Q: What is the target?

A: A helix-turn-helix domain protein from Gimesia, possibly just one domain of it.

Target sequence: MTKSTGQIEPQTLYSLEEFKQVSGMGNWALRQARKAGLKMLKVGNRKFVKGQAFINFLDSQNANNPQA

Starting antibody Fv: VH: EVQLVESGGGLVKPGGSLKLSCAASGFTFSSYDMSWVRQSPEKRLEWVAEVEGGSGTAYYPDTLTGRFTISRDNAKNTLYLEMTSLRSEDTAMYYCASETLTRSYWGQGTLVTVSA VL: DIVMTQSPSSLAVSVGEKVTMSCRSSQSLYNKSWKSFFLAWFQQKPGQSPKMLIYWGSTRASGVPDRFTGSGSGTDFTLTISSVQAEDLAVYYCKQFYNGYTFGGGTKLEIK

Modelled complex:
């Protein structure tokens, strides 16, 4: 398997701000990713991204783009 | 079958107001973000507004002056665009649109003409 | 804003010929974590609303023929039609969705 996407650790639960920094996505890009299937967790008033959820999302993007 | 049908366009004098509607069917409207995109007589496409299905949070390009308000009524499966202080450069075909994971759906458009 | 510039503004080809058209963004639309581009291509046939052809830089939308291919790097993107059909007469637009949405000015494809 290729390296994790930049610094994304599968077991880490990232706040939205942390995730934006490690993934290189701004607010708008992250919103586009959510619309495309990136799962988020809501804990109280805060939203988080689990590193494994991002990795799973990338795997699903490869499946939607076969033979690439 | 997904259908998006815009209405409410017409001729308006500069400074006037107009409210566009888009009737949606064939999908769970409340689950999808909805947008307005306009096309000028010169065929330039410009995104005007987007509203989230769940939260109702609205988004607008930095280039617009805050004269437009997007809203939705999920009980009626209807998207709205309220336009005020209209100018001649707002003359365009206004399209209602939604993008899903693998497709985009656009209506036929409703024509807004702003002329003295 | 991210500015999108398309070229050429128009071109004419014969049925069966290969067509290549370009779209350039003022900022990179590539995210290395995604290994993809925040770019889509749309086709607008005369009298119709736009229809998405390609999203995420290279993924064909449902029902789009294999002759349409999107590619690019960073700021330079290409739509290729490998063998043009009469029904491909249209204006083609690129759109970035990395920060807001911005469309290019369009490339009009005519059939000789």

Q: Where is the site?

A: It is mostly helical, spanning target Ser23 to Ala36 and a patch around Phe54 and Leu58. Numbering runs sequentially along each chain. Binder residues are labelled heavy or light; all others are the target's. Structures and outcomes alike come from computation, with nothing measured in a lab.

Q: Heavy p.Leu101Gln + light p.Tyr101Ser: keep or toss, binding-wise?

A: Toss; predicted binding worsens. Heavy Leu101 rests against Ala36, while light Tyr101 packs on Trp28 and Gln32 and hydrogen-bonds to Gln32 and Lys35. The mutant cannot be placed reliably, perhaps because both edits remove nonpolar surface.

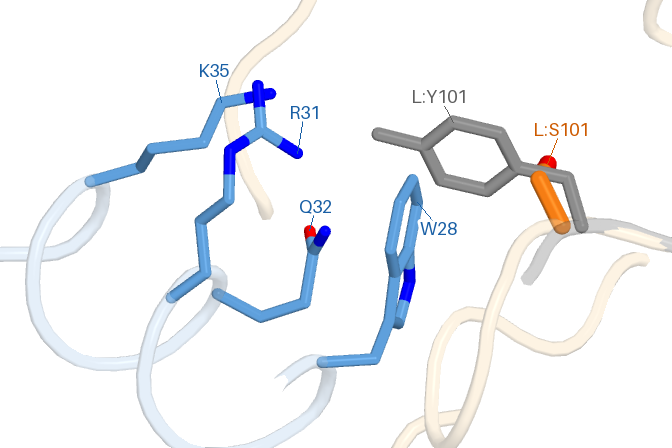
Light p.Tyr101Ser, laid onto the earlier pose near Trp28, Gln32 and Lys35, with the old side chain gray, the new orange and target residues blue. These views use one predicted model apiece and draw its polar contacts as dashes; the text counts only contacts that most of the models share.

Q: Relative to the incumbent, the best design so far, would light p.Asn31Phe be expected to raise or lower binding?

A: Raise it, most likely. In CDR-L1, the asparagine hydrogen-bonds to the Ser23 backbone. Phenylalanine instead lies against Gly24, Met25 and Ala29, and covering this nonpolar surface apparently outweighs the lost bond. This becomes the incumbent.

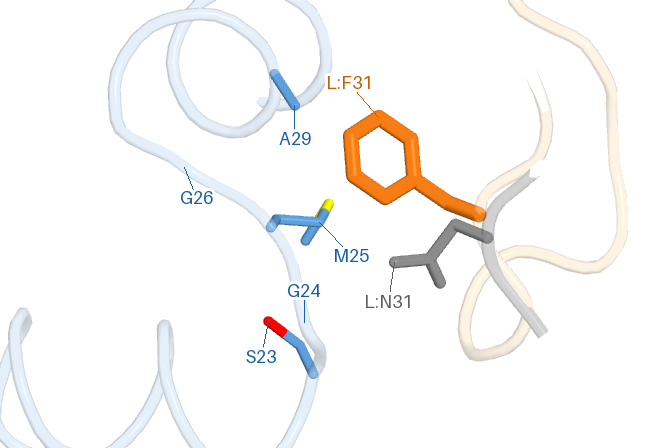
Light p.Asn31Phe beside Ser23, Gly24, Met25 and Ala29.

Q: With light p.Phe97Asp + p.Tyr101Thr, would you call the result a stronger or weaker binder?

A: Much weaker, by prediction. In CDR-L3, light Phe97 bonds to Trp28 through its backbone, and light Tyr101 covers Trp28 and Gln32. No trustworthy pose emerges without these rings, and either edit could be responsible.

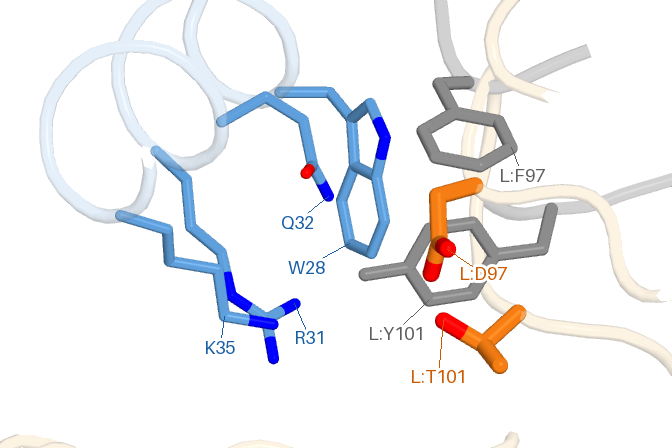
Light p.Phe97Asp + p.Tyr101Thr near Trp28 and Gln32.

Q: Rate heavy p.Asp33Glu + light p.Phe31Ile + light p.Phe97Val as a modification to binding.

A: Harmful, the model suggests. Heavy position 33 trades salt bridges with Arg31 and Lys35 for one with Arg34. Light Ile31 keeps Met25 but misses Gly24 and Ala29, while light Val97 preserves the backbone bond. Altered charge pairing and reduced packing are both plausible costs.

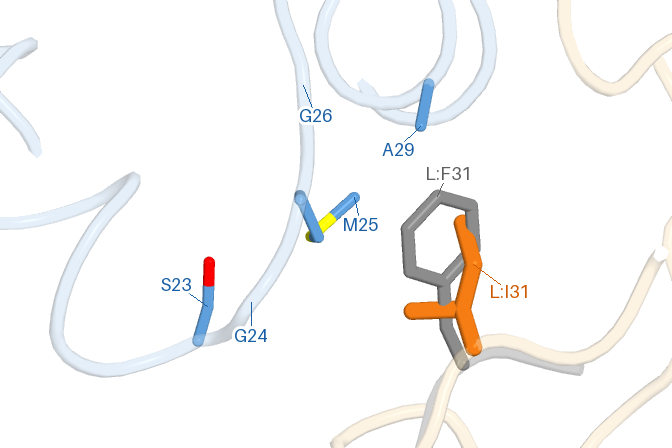
Light p.Phe31Ile beside Gly24, Met25 and Ala29.

Q: Heavy p.Glu52Asp + p.Leu101Met: keep or toss?

A: Keep; predicted binding improves. The shorter acid in CDR-H2 holds Arg31 but releases Arg34. In CDR-H3, leucine meets Gln32 and Ala36, whereas methionine here meets only Gln32. The contacts do not explain the gain. Both edits carry forward.

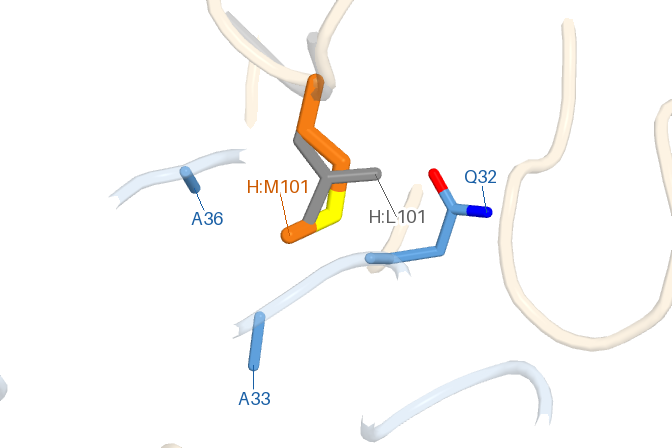
Heavy p.Leu101Met near Gln32 and Ala36.

Q: Would light p.Phe38Gly + p.Tyr98Asn be expected to raise or lower binding?

A: Lower it, most likely. Glycine forfeits light Phe38's packing on Ala29 and Gln32, while light position 98 remains marginal. The binder shifts, and light Phe31 leaves Gly24 and Met25. Removing the rings may leave this helix poorly supported.

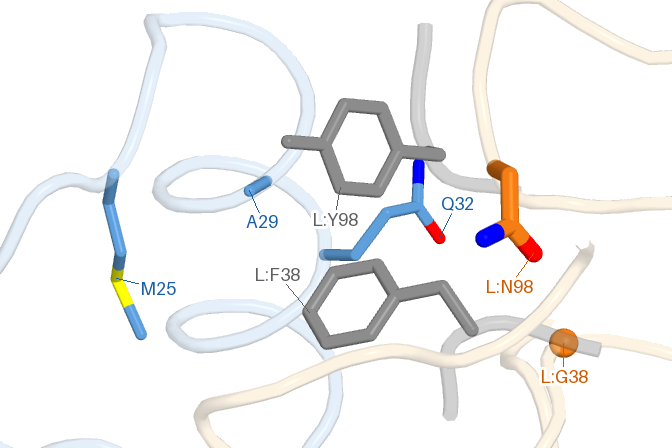
Light p.Phe38Gly + p.Tyr98Asn near Met25, Ala29 and Gln32.

Q: Does light p.Phe31Asn + p.Tyr98Leu + p.Gly100Ser give a stronger or weaker binder?

A: Weaker, as modelled. Light Asn31 regains the Ser23 bond at the expense of nonpolar packing. Light Leu98 only grazes the target, like the tyrosine, and light Ser100 retains the backbone bond to Trp28. The reversion fits the earlier preference for phenylalanine, though the other edits and a shifted pose may contribute.

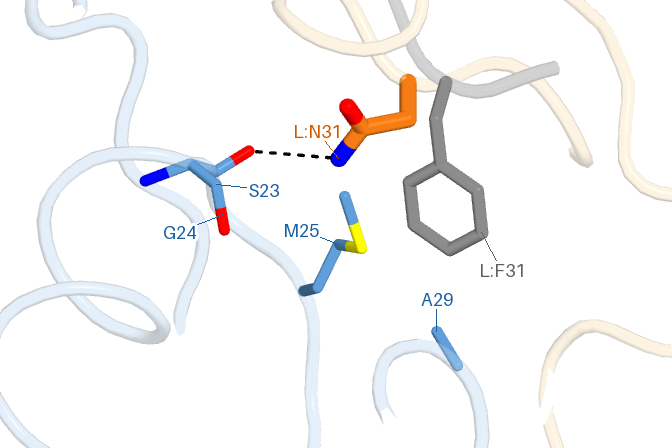
Light p.Phe31Asn beside Ser23, Gly24, Met25 and Ala29.

Q: How do you rate light p.Tyr30Pro + p.Ser33Lys + p.Ser36Lys?

A: Highly beneficial, by prediction. Light position 30 makes no lasting contact either way. Light position 33 gives up Ser23 and Phe54 and just brushes Gly6. Light position 36 exchanges a hydrogen bond to Asn65 for one to Asn62, and lysine's long stem lies along Leu58 and Gln61.

The binder resettles, moving light Phe31 from Gly24 and Ala29 onto Phe54 and Leu58, and light Phe38 onto Met25. This hydrophobic fit may explain the gain, but no single edit can claim it. All three enter the incumbent.

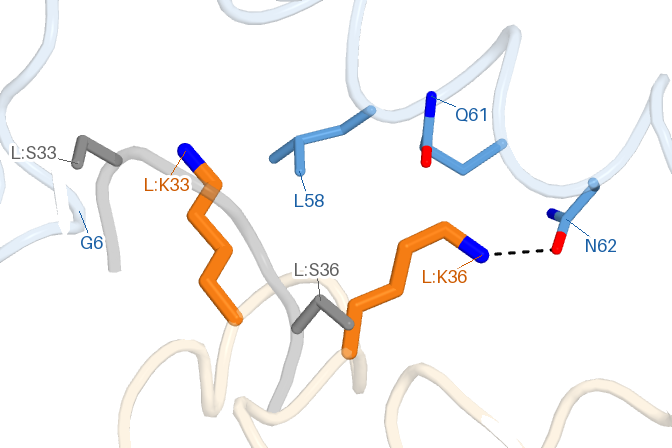
Light p.Ser33Lys + p.Ser36Lys near Gly6, Leu58, Gln61 and Asn62, with the old binder laid onto the new pose.

Q: Keep or toss heavy p.Glu50Gln + light p.Trp34Phe + light p.Trp56Ser?

A: Toss; predicted binding worsens sharply. Heavy Glu50's salt bridges to Arg31 and Lys35 shrink to a hydrogen bond with Arg31. Light Phe34 still covers Phe54 and Leu58, but light Ser56 loses tryptophan's packing on Phe57 and bond to Gln61. Lost charge and lost bulk could both matter.

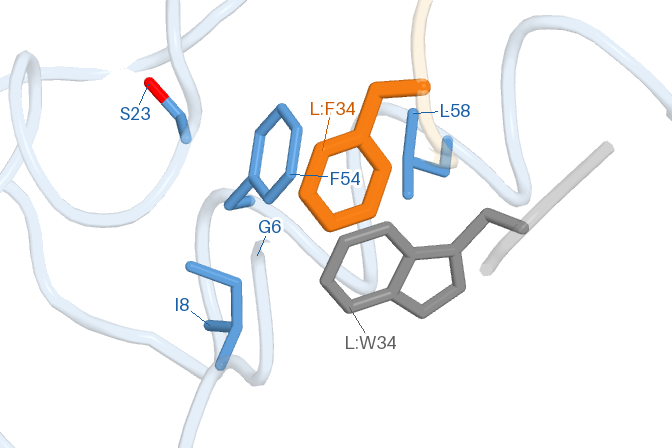
Light p.Trp34Phe near Ser23, Phe54 and Leu58, with the old binder laid onto the new pose.

Q: Should light p.Lys33Asn raise or lower binding?

A: Lower it, the prediction says. Lysine only skims Gly6, and asparagine has no stable partner. Nearby, light Lys36 slips off Leu58 and packs against Asn62. The effect may be indirect, through the loop's positioning.

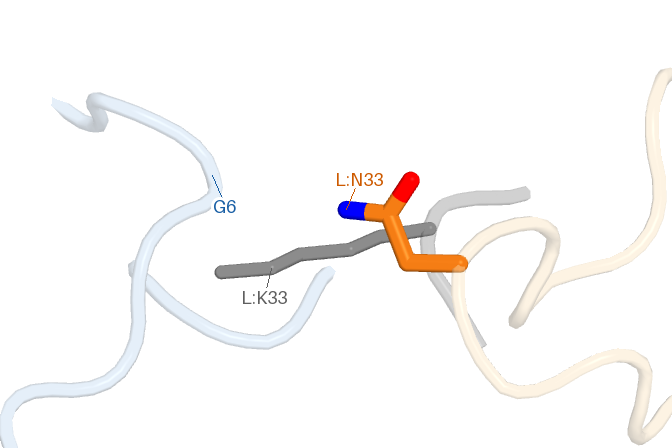
Light p.Lys33Asn near Gly6.

Q: Would light p.Arg60Val make a stronger or weaker binder?

A: Neither; predicted binding is comparable to before. Neither side chain at this CDR-L2 position engages the target consistently, which probably explains the tolerance. The incumbent stays.

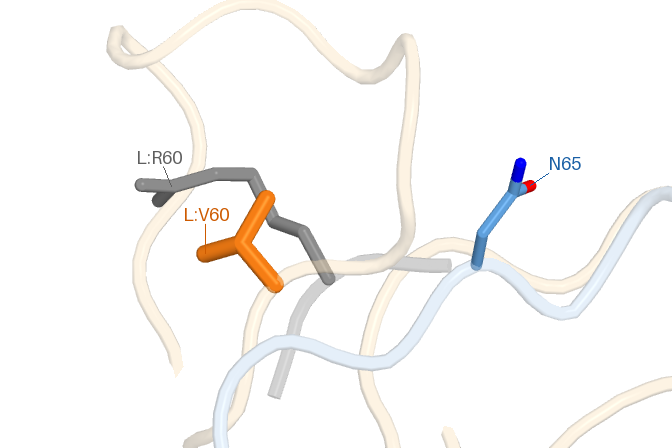
Light p.Arg60Val near Asn65.

Q: Rate heavy p.Glu50Leu + p.Thr102Trp.

A: Most likely harmful, as computed. Heavy Trp102 packs on Ala36 and Pro66, where threonine hardly reaches the target. But leucine cannot form heavy Glu50's salt bridges, and heavy Asp33, Glu99 and Thr100 lose contacts with Lys35. Heavy Asp52 picks up Lys35, apparently without making up the loss.

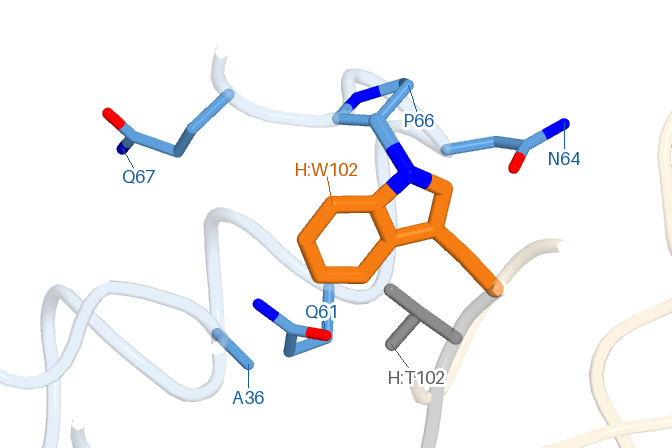
Heavy p.Thr102Trp near Ala36, Gln61 and Pro66.

Q: Heavy p.Asp33Glu + light p.Tyr98Trp: keep or toss?

A: Toss; binding is expected to worsen. Heavy Glu33 still touches Lys35 but loses the salt bridges to it and Arg31, suggesting that an acid's length matters too. Light Trp98 spreads across Gly24, Met25 and Ala29 but lacks the hydrogen bond that tyrosine now makes to Gly24's backbone.

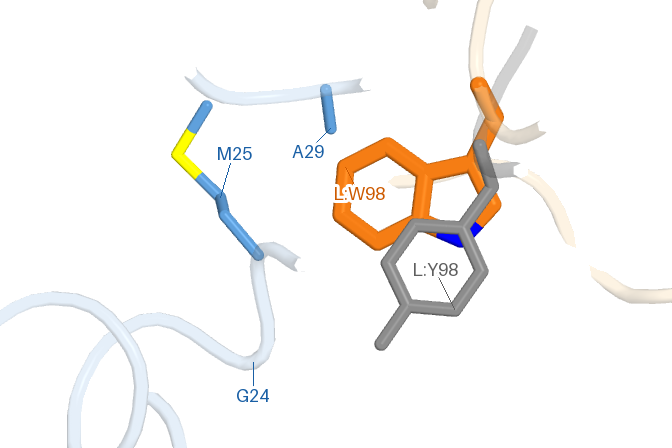
Light p.Tyr98Trp beside Gly24, Met25 and Ala29.

Q: Would heavy p.Glu50Tyr + heavy p.Glu99Asp + light p.Phe97Val raise or lower binding?

A: Lower it, according to the model. Heavy Tyr50 trades salt bridges for packing on Trp28 and a bond to Gln32, which light Tyr101 relinquishes. Heavy position 99 loses its backbone bond to Lys35, while light Val97 keeps its own to Trp28. A looser hold on the basic residues is a plausible cause.

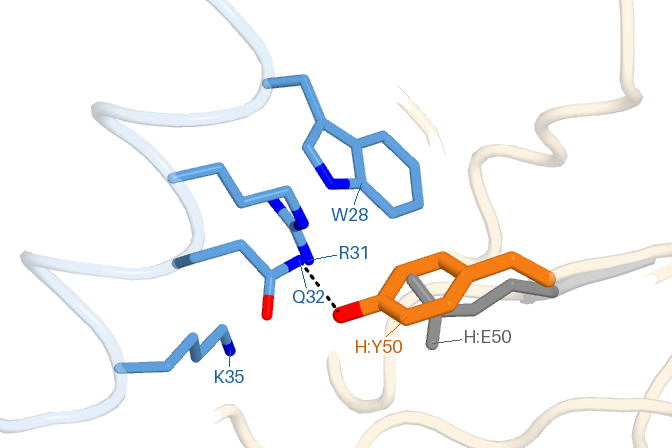
Heavy p.Glu50Tyr among Trp28, Arg31, Gln32 and Lys35.

Q: Stronger or weaker with heavy p.Glu50Arg + light p.Phe31Leu?

A: Far weaker, in the prediction. Heavy Arg50 packs on Trp28 but replaces the salt bridges with a positive charge beside Arg31, where repulsion is likely. Light Leu31 keeps Met25 and Phe54 but swaps Leu58 for Ser23, which may add to the cost.

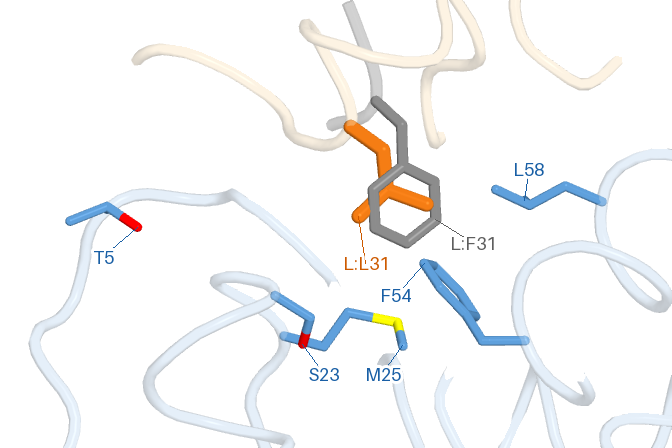
Light p.Phe31Leu near Ser23, Met25, Phe54 and Leu58.

Q: Rate heavy p.Asp33Glu + heavy p.Glu99Asp + light p.Tyr98His.

A: Predicted to be harmful. Heavy position 33 again loses its salt bridges, and heavy position 99 its bond to Lys35. Light His98 retains the Gly24 bond but not the packing on Ala29. Preserving charge alone appears insufficient around Arg31 and Lys35.

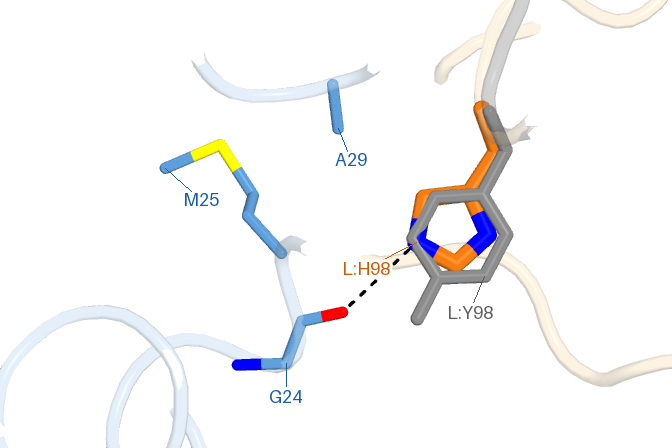
Light p.Tyr98His beside Gly24, Met25 and Ala29.

Q: Which design is best overall?

A: The one carrying heavy p.Glu52Asp + p.Leu101Met and light p.Tyr30Pro + p.Asn31Phe + p.Ser33Lys + p.Ser36Lys. Its interface is confidently modelled, and its predicted binding is far better than the starting design's.

Final sequences: VH: EVQLVESGGGLVKPGGSLKLSCAASGFTFSSYDMSWVRQSPEKRLEWVAEVDGGSGTAYYPDTLTGRFTISRDNAKNTLYLEMTSLRSEDTAMYYCASETMTRSYWGQGTLVTVSA VL: DIVMTQSPSSLAVSVGEKVTMSCRSSQSLPFKKWKKFFLAWFQQKPGQSPKMLIYWGSTRASGVPDRFTGSGSGTDFTLTISSVQAEDLAVYYCKQFYNGYTFGGGTKLEIK

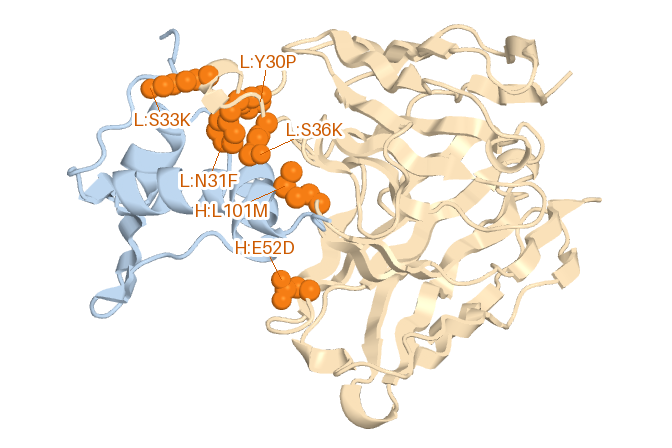
The whole final complex, target pale blue and binder pale orange, with side chains that differ from the start as orange spheres.

Q: What does this target want from a binder?

A: The predictions favor well-placed acids facing Arg31 and Lys35: heavy Asp33, Glu50 and Asp52, supported by the backbone of heavy Glu99. Around Trp28 and Gln32, they favor light Tyr101's ring and hydroxyl, heavy Trp47 and Tyr59, and backbone bonds from light positions 97 and 100.

The hydrophobic surface of Met25, Ala29, Phe54, Phe57 and Leu58 suits aromatics at light positions 31, 34, 38 and 56. Light Lys36 reaches Leu58 and Asn62, and light position 33 does better with lysine than asparagine.

The predictions argue against removing or reversing heavy Glu50's charge, lengthening heavy Asp33, shortening heavy Glu99, or replacing interface aromatics with small side chains. Those warnings come from combined edits, so each residue's share remains uncertain.